A glutamate on a helix of the target, a transcriptional regulator from Alphaproteobacteria, lies within reach of all three CDR loops of the starting nanobody. Around it are nonpolar and charged helical residues and a neighbouring loop.

Target sequence: MTLTCQFEPTVKARADRDPEFRRALVAEAVNSFVEGDIATMKTLLRDYINATDGFDAVAGTLGKSSKSLMRSLGPKGNPQLDTLAPLMAYAARRERIGGFTVVAAG

Starting nanobody: QVQLQESGGGLVQPGGSLRLSCAASGSTISGKVMGWYRQAPGKQREPVAISASNGGGMYAEPVKGRFTISRDNAQNKVYLQMNSLKPEDTAVYYCWLFDLRLGESSWGQGTQVTVSS

The two are predicted to dock like this:
């Protein structure tokens, strides 16, 4: 894709929506993990990465290859805790929210 | 279209407590991310507490341990219990809903909380 004259509006639209959308994604991803809904968790984490710095940058921050991270969060991926924990910690810190609390549910 | 209406704000002394309520109409809050943001004069609006769709909560650092977000999906309400209030908590507090399917926020009109001796 080489449409450089349209690049600025697309980036601005993402930036205008990113803080609230990003926080919603993080909150739901953590909740999905706690509930054992791993498929939803993986989808939300992929969406978060795409809504932020992208897989290359995020994987680099985590010390992983972009391909390895994409595969682990893909539909058939089975991410290890040593991938998930730093990713969730990174996201929560970046979005300046944390301290997940569980409510007593039925 | 969801509409959000906050209540429960007011004037309180430092160390006091308030409970904010947010009533939603026009759509269920079930399945939605809910939260509270606040804006002090001259500052940007900032997150305070966020409830995941099933009720788990995440908090901004300055309020952790003092504020508790909760929801009642049956009554279509979300709450913010604010304890040990400090002058720096003075702000307009906004109820917030995020519908992940639509990718959009909805905001209430805000309720003033003033913490002053």

All structures and outcomes here come from computation, and none has been measured. Residues are numbered sequentially along each chain, without an antibody numbering scheme. Each round makes one edit to the working design, the best nanobody so far, and is compared with it.

## Round 1: L100I

L100I, in CDR3, leaves predicted binding about unchanged. The leucine rests against target F21, A24, L25 and E28, the central glutamate. Isoleucine keeps A24 and E28 and trades the others for target L3, so an equally large nonpolar side chain seems an adequate substitute. The working design keeps leucine.

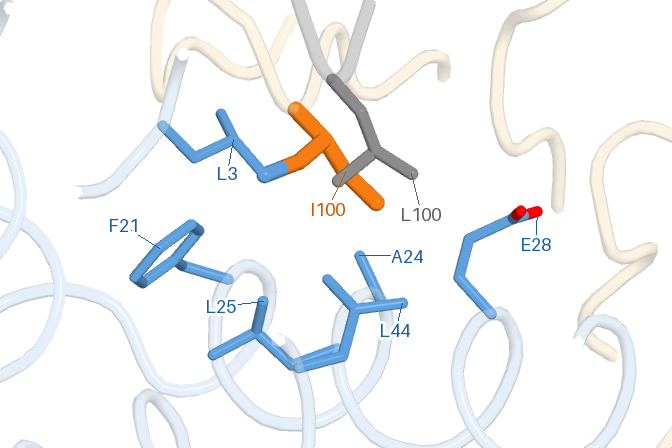
L100I near target L3, F21, A24, L25 and E28, with the old side chain gray, the new one orange and target residues blue. Dashes in these pictures mark polar contacts in a single prediction; the discussion ignores those that don't recur across predictions.

## Round 2: F98D

F98D, also in CDR3, is predicted to be very harmful. The phenylalanine covers target E20, F21 and A24, while the aspartate variant has no reliable modelled placement. A negative charge probably suits neither the nonpolar patch nor the acidic E20 beside it.

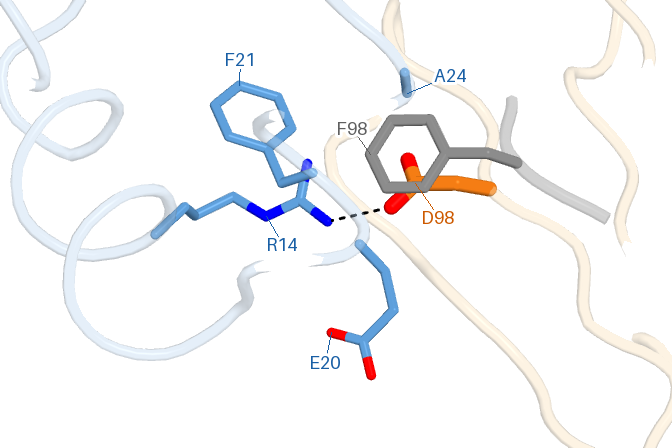
F98D beside target E20, F21 and A24.

## Round 3: S53F

With S53F in CDR2, predicted binding is sharply reduced. Serine hydrogen-bonds to target E28 through its backbone and side chain, whereas phenylalanine only grazes target N31. The ring has no hydroxyl to offer the glutamate and may be too bulky to sit near it.

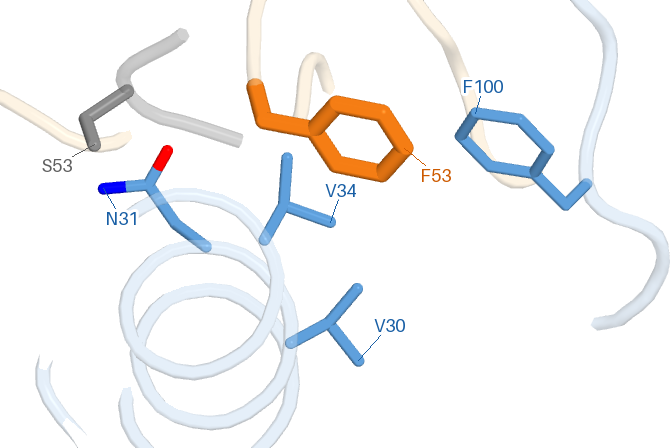
S53F near target V30, N31 and V34, with the old binder laid onto the new pose.

## Round 4: L100T

L100T greatly reduces predicted binding. Leucine's contacts with target F21, A24, L25 and E28 give way to an uncertain docking. Threonine branches like isoleucine but is shorter and polar, and either difference could matter on this largely nonpolar surface.

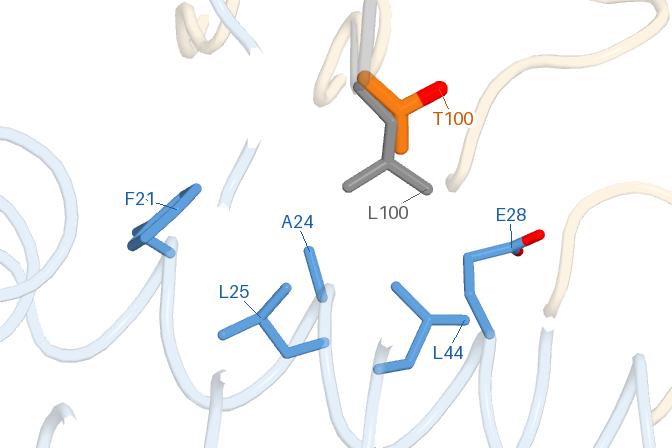
L100T with target F21, A24, L25 and E28.

## Round 5: M58N

The CDR2 edit M58N is predicted to do great harm. Methionine lies between A27 on the target helix and I97 and F100 on the target loop. With asparagine the complex cannot be modelled convincingly, plausibly because a short amide fills this hydrophobic space poorly.

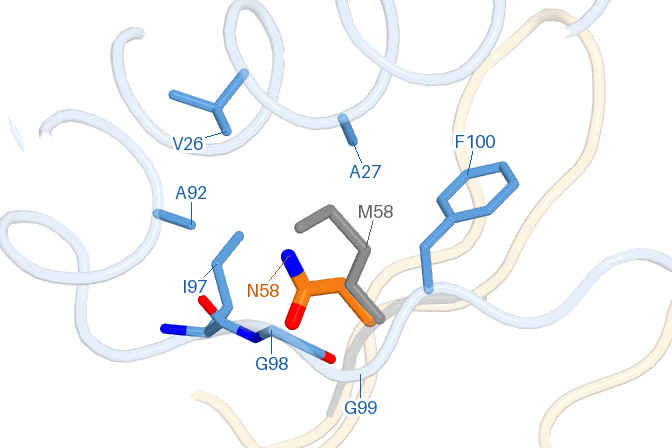
M58N near target A27, I97 and F100, with the variant laid onto the earlier design's pose.

## Round 6: G55R

Predicted binding is much reduced by G55R in CDR2. The glycine only brushes target V103, and the arginine variant finds no dependable pose. That faint contact does not explain the loss, though the loop may need glycine's flexibility or lack room for a side chain.

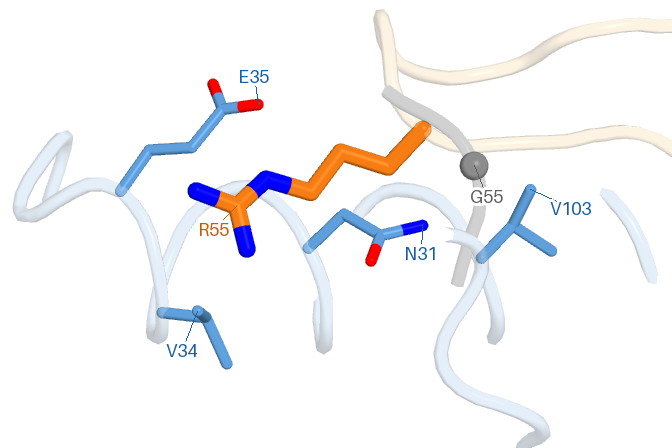
G55R among target N31, V34, E35 and V103.

## Round 7: S53P

S53P is predicted to be harmful. Proline leans on target N31 and loses serine's hydrogen bonds to E28, having neither a backbone NH nor a hydroxyl. Binder V33 also moves from target E28 to A27, and binder N54 gains contact with N31, including a backbone hydrogen bond. These gains apparently cannot replace the hold on E28.

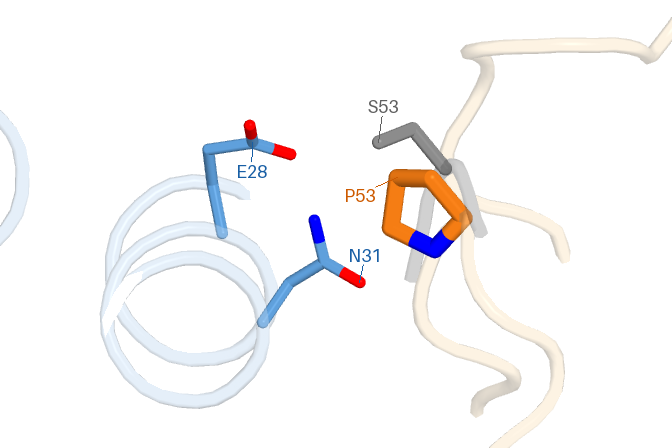
S53P beside target E28 and N31.

## Round 8: G57L

G57L, in CDR2, reduces predicted binding. Leucine preserves glycine's backbone hydrogen bond with target T101 and adds contact with T101 and V103, while binder A52 reaches target A27. The contacts do not account for the loss, which may reflect strain in the loop.

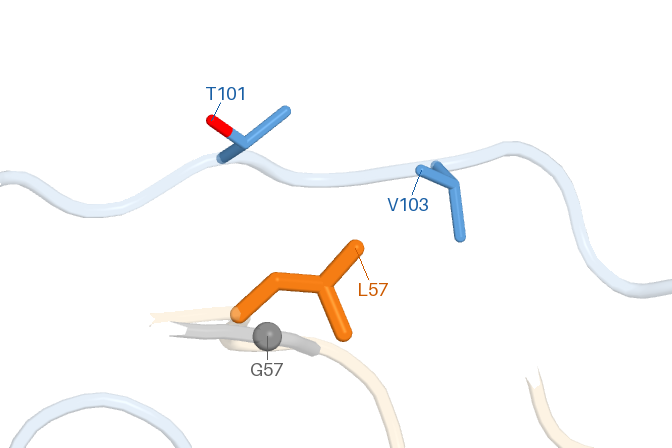
G57L next to target T101 and V103.

## Round 9: F98V

With F98V, predicted binding is improved. Valine touches the same target residues as phenylalanine, E20, F21 and A24, so no new partner explains the gain. A compact side chain may fit more easily while supplying the nonpolar surface that aspartate lacks. The working design now carries V98.

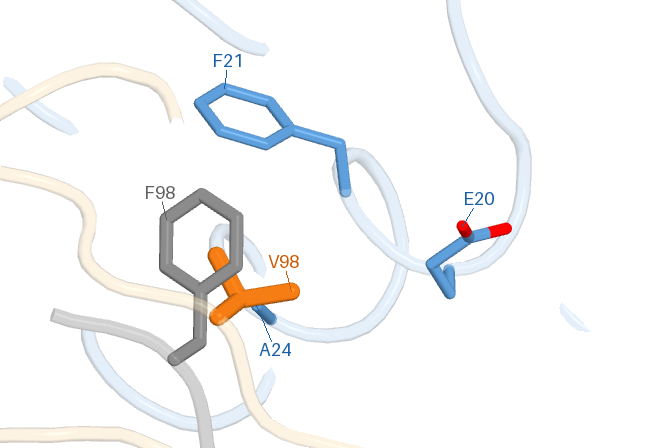
F98V against target E20, F21 and A24.

## Round 10: L100I

Repeated alongside V98, L100I is predicted to be harmless, with no clear benefit. Isoleucine retains target A24, L25 and E28 but loses F21, and binder V98 slips off target E20. Size and nonpolar character again seem to count more than exact shape. Leucine stays.

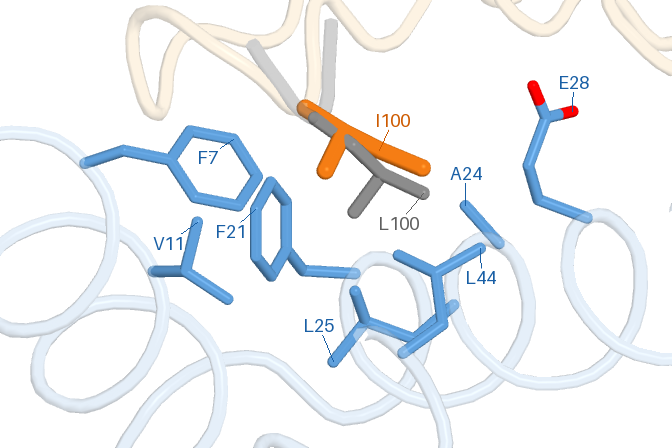
L100I near target F21, A24, L25 and E28.

## Round 11: S105A

S105A, in CDR3, is predicted to be helpful. Serine skims target D18 and E20, whereas alanine settles against F21, a natural partner for a methyl group. Elsewhere, framework R45 gains contact with target P19 and a salt bridge to E20, binder M58 reaches target V30, and framework Y37 loses a hydrogen bond to target R23. The benefit may come partly from these wider adjustments. A105 joins V98 in the working design.

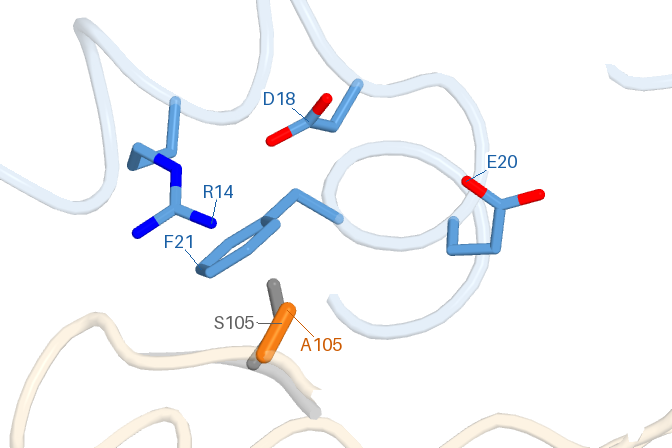
S105A near target D18, E20 and F21.

## Round 12: N54T

Predicted binding is reduced by N54T in CDR2. Threonine keeps asparagine's hydrogen bonds to target N31 and E35 but no longer sits snugly against N31. Binder Y37 regains its bond to target R23, and binder R45 leaves target P19. Hydrogen bonding alone seems insufficient here without the amide's fit.

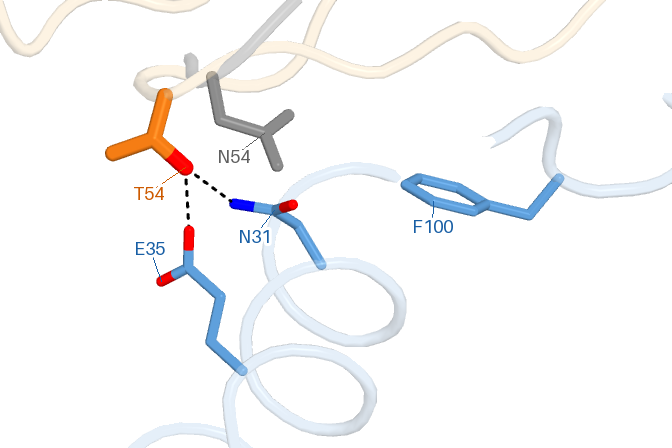
N54T facing target N31 and E35.

## Round 13: S53N

S53N brings a large reduction in predicted binding. The backbone bond to target E28 survives, but the side-chain bond is lost and the nanobody shifts. Among the changes, binder G57 gains a backbone bond with target V103, binder P47 moves from target R96 to F100, and binder N54 loosens against target N31. Asparagine, though polar, apparently cannot reproduce serine's geometry.

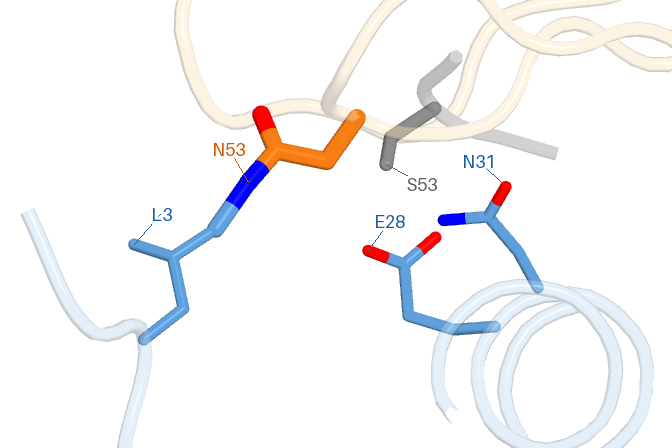
S53N with target L3, E28 and N31.

## Round 14: S53G

S53G is predicted to be severely harmful. Serine's bonds to target E28 give way to a complex with no trustworthy arrangement. Glycine adds no bulk, so crowding cannot explain every loss at this position. The missing hydroxyl is the likelier common cause.

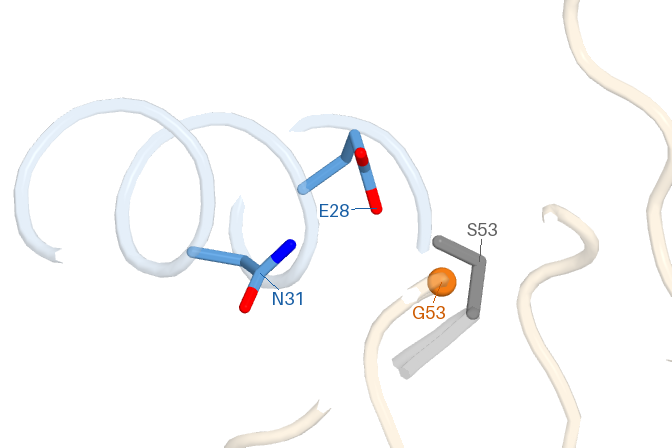
S53G by target E28 and N31.

## Round 15: N54D

With N54D, predicted binding is heavily reduced. Aspartate still hydrogen-bonds to target N31, but puts a negative charge beside E35, to which asparagine donates a hydrogen bond. Binder R45 also loses its salt bridge to target E20, and binder G57 loses a bond to target T101. Repulsion probably explains why this costs more than threonine does.

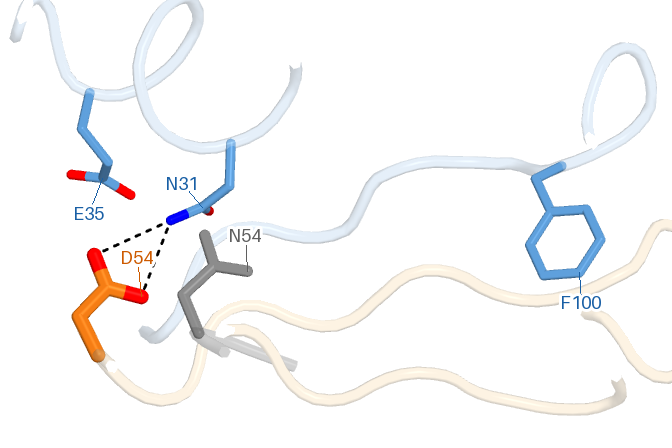
N54D facing target N31 and E35.

## Round 16: L100V

L100V is predicted to be strongly harmful. Leucine now touches target A24, L25 and E28, and the shorter valine misses E28. Binder R45 and M58 lose target P19 and V30 respectively, while binder K64 picks up target G98. Since valine is nonpolar, the position appears to need reach as well as hydrophobicity.

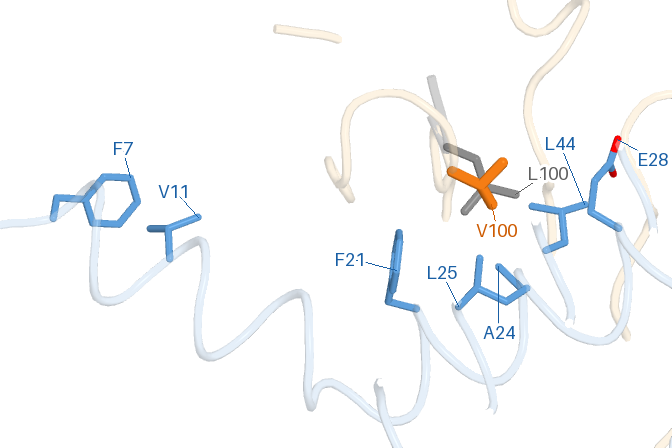
L100V near target A24, L25 and E28.

## Round 17: A52V

The CDR2 edit A52V markedly reduces predicted binding. Valine keeps alanine's contact with target N31 and adds A27, but binder N54 loosens against N31, and binder R45 and P47 leave target P19 and R96 respectively. The extra bulk may wedge the surfaces apart.

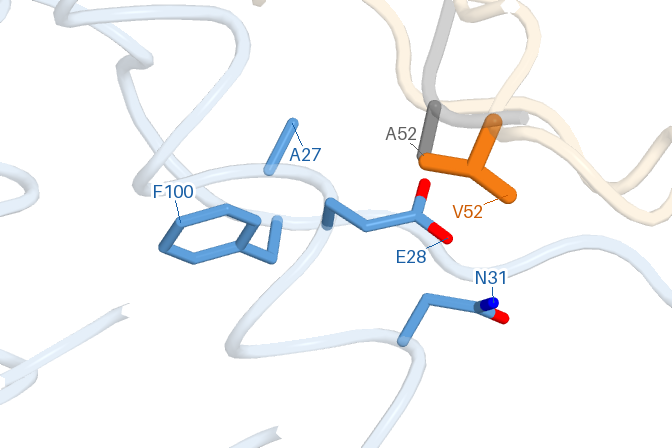
A52V against target A27, E28 and N31.

## Round 18: G55A

Under G55A, predicted binding is greatly reduced. Glycine's light touch on target V103 is replaced by an unresolved docking, as with arginine. That even a methyl group is so costly suggests a backbone turn or tight space that requires glycine.

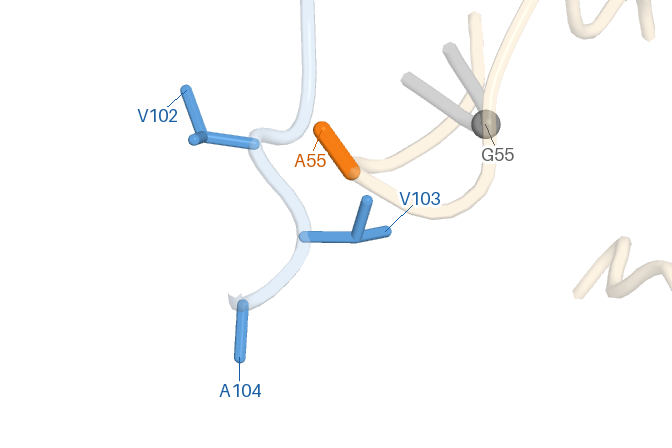
G55A near target V102, V103 and A104, with the variant laid onto the earlier design's pose.

## Round 19: L100S

L100S is predicted to be highly harmful. Leucine covers target A24, L25 and E28, while the serine variant has no credible modelled pose. Serine is both short and polar, so it probably leaves this patch unfilled.

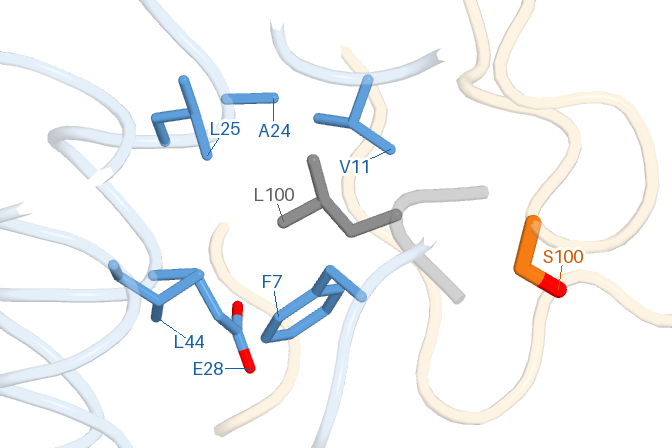
L100S near target A24, L25 and E28, with the variant laid onto the earlier design's pose.

## The resulting design

The best design overall carries F98V and S105A. Its predicted binding is improved over the start, and its interface is modelled with moderate confidence.

Final nanobody: QVQLQESGGGLVQPGGSLRLSCAASGSTISGKVMGWYRQAPGKQREPVAISASNGGGMYAEPVKGRFTISRDNAQNKVYLQMNSLKPEDTAVYYCWLVDLRLGEASWGQGTQVTVSS

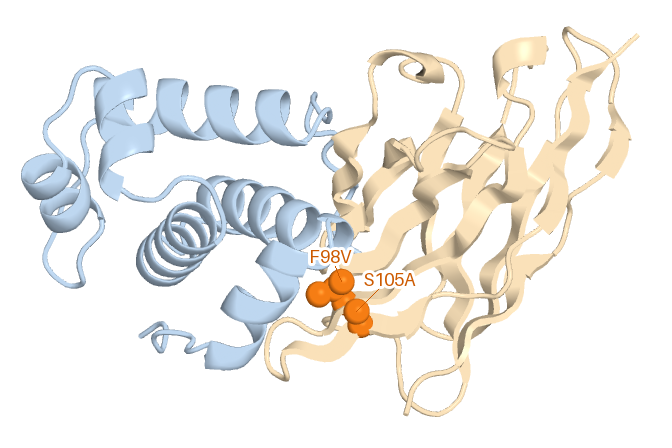
The whole final complex, with the target pale blue, the binder pale orange and the side chains that differ from the start as orange spheres.

## What the target wants

On the target helix around F21, A24 and L25, the predictions favor nonpolar CDR3 side chains of suitable size: valine at binder position 98, leucine or isoleucine at 100, and alanine at 105. They disfavor aspartate at 98 and shorter or polar residues at 100.

Further along the helix, they favor precise polar partners from CDR2. Binder S53 serves target E28 better than any replacement tried, and binder N54 suits target N31 and E35, where a negative charge is best avoided. Binder A52 is favored over the bulkier valine.

Toward the target loop, the predictions favor hydrophobic binder M58 against target A27, I97 and F100, and glycine at binder positions 55 and 57. The backbone bonds from binder G57 and Y59 to target T101 and G98 complete the modelled interface, along with framework contacts around target E20 and R23. Larger side chains at binder positions 52 and 57 add contacts yet reduce predicted binding, so the predictions favor a close fit over extra bulk.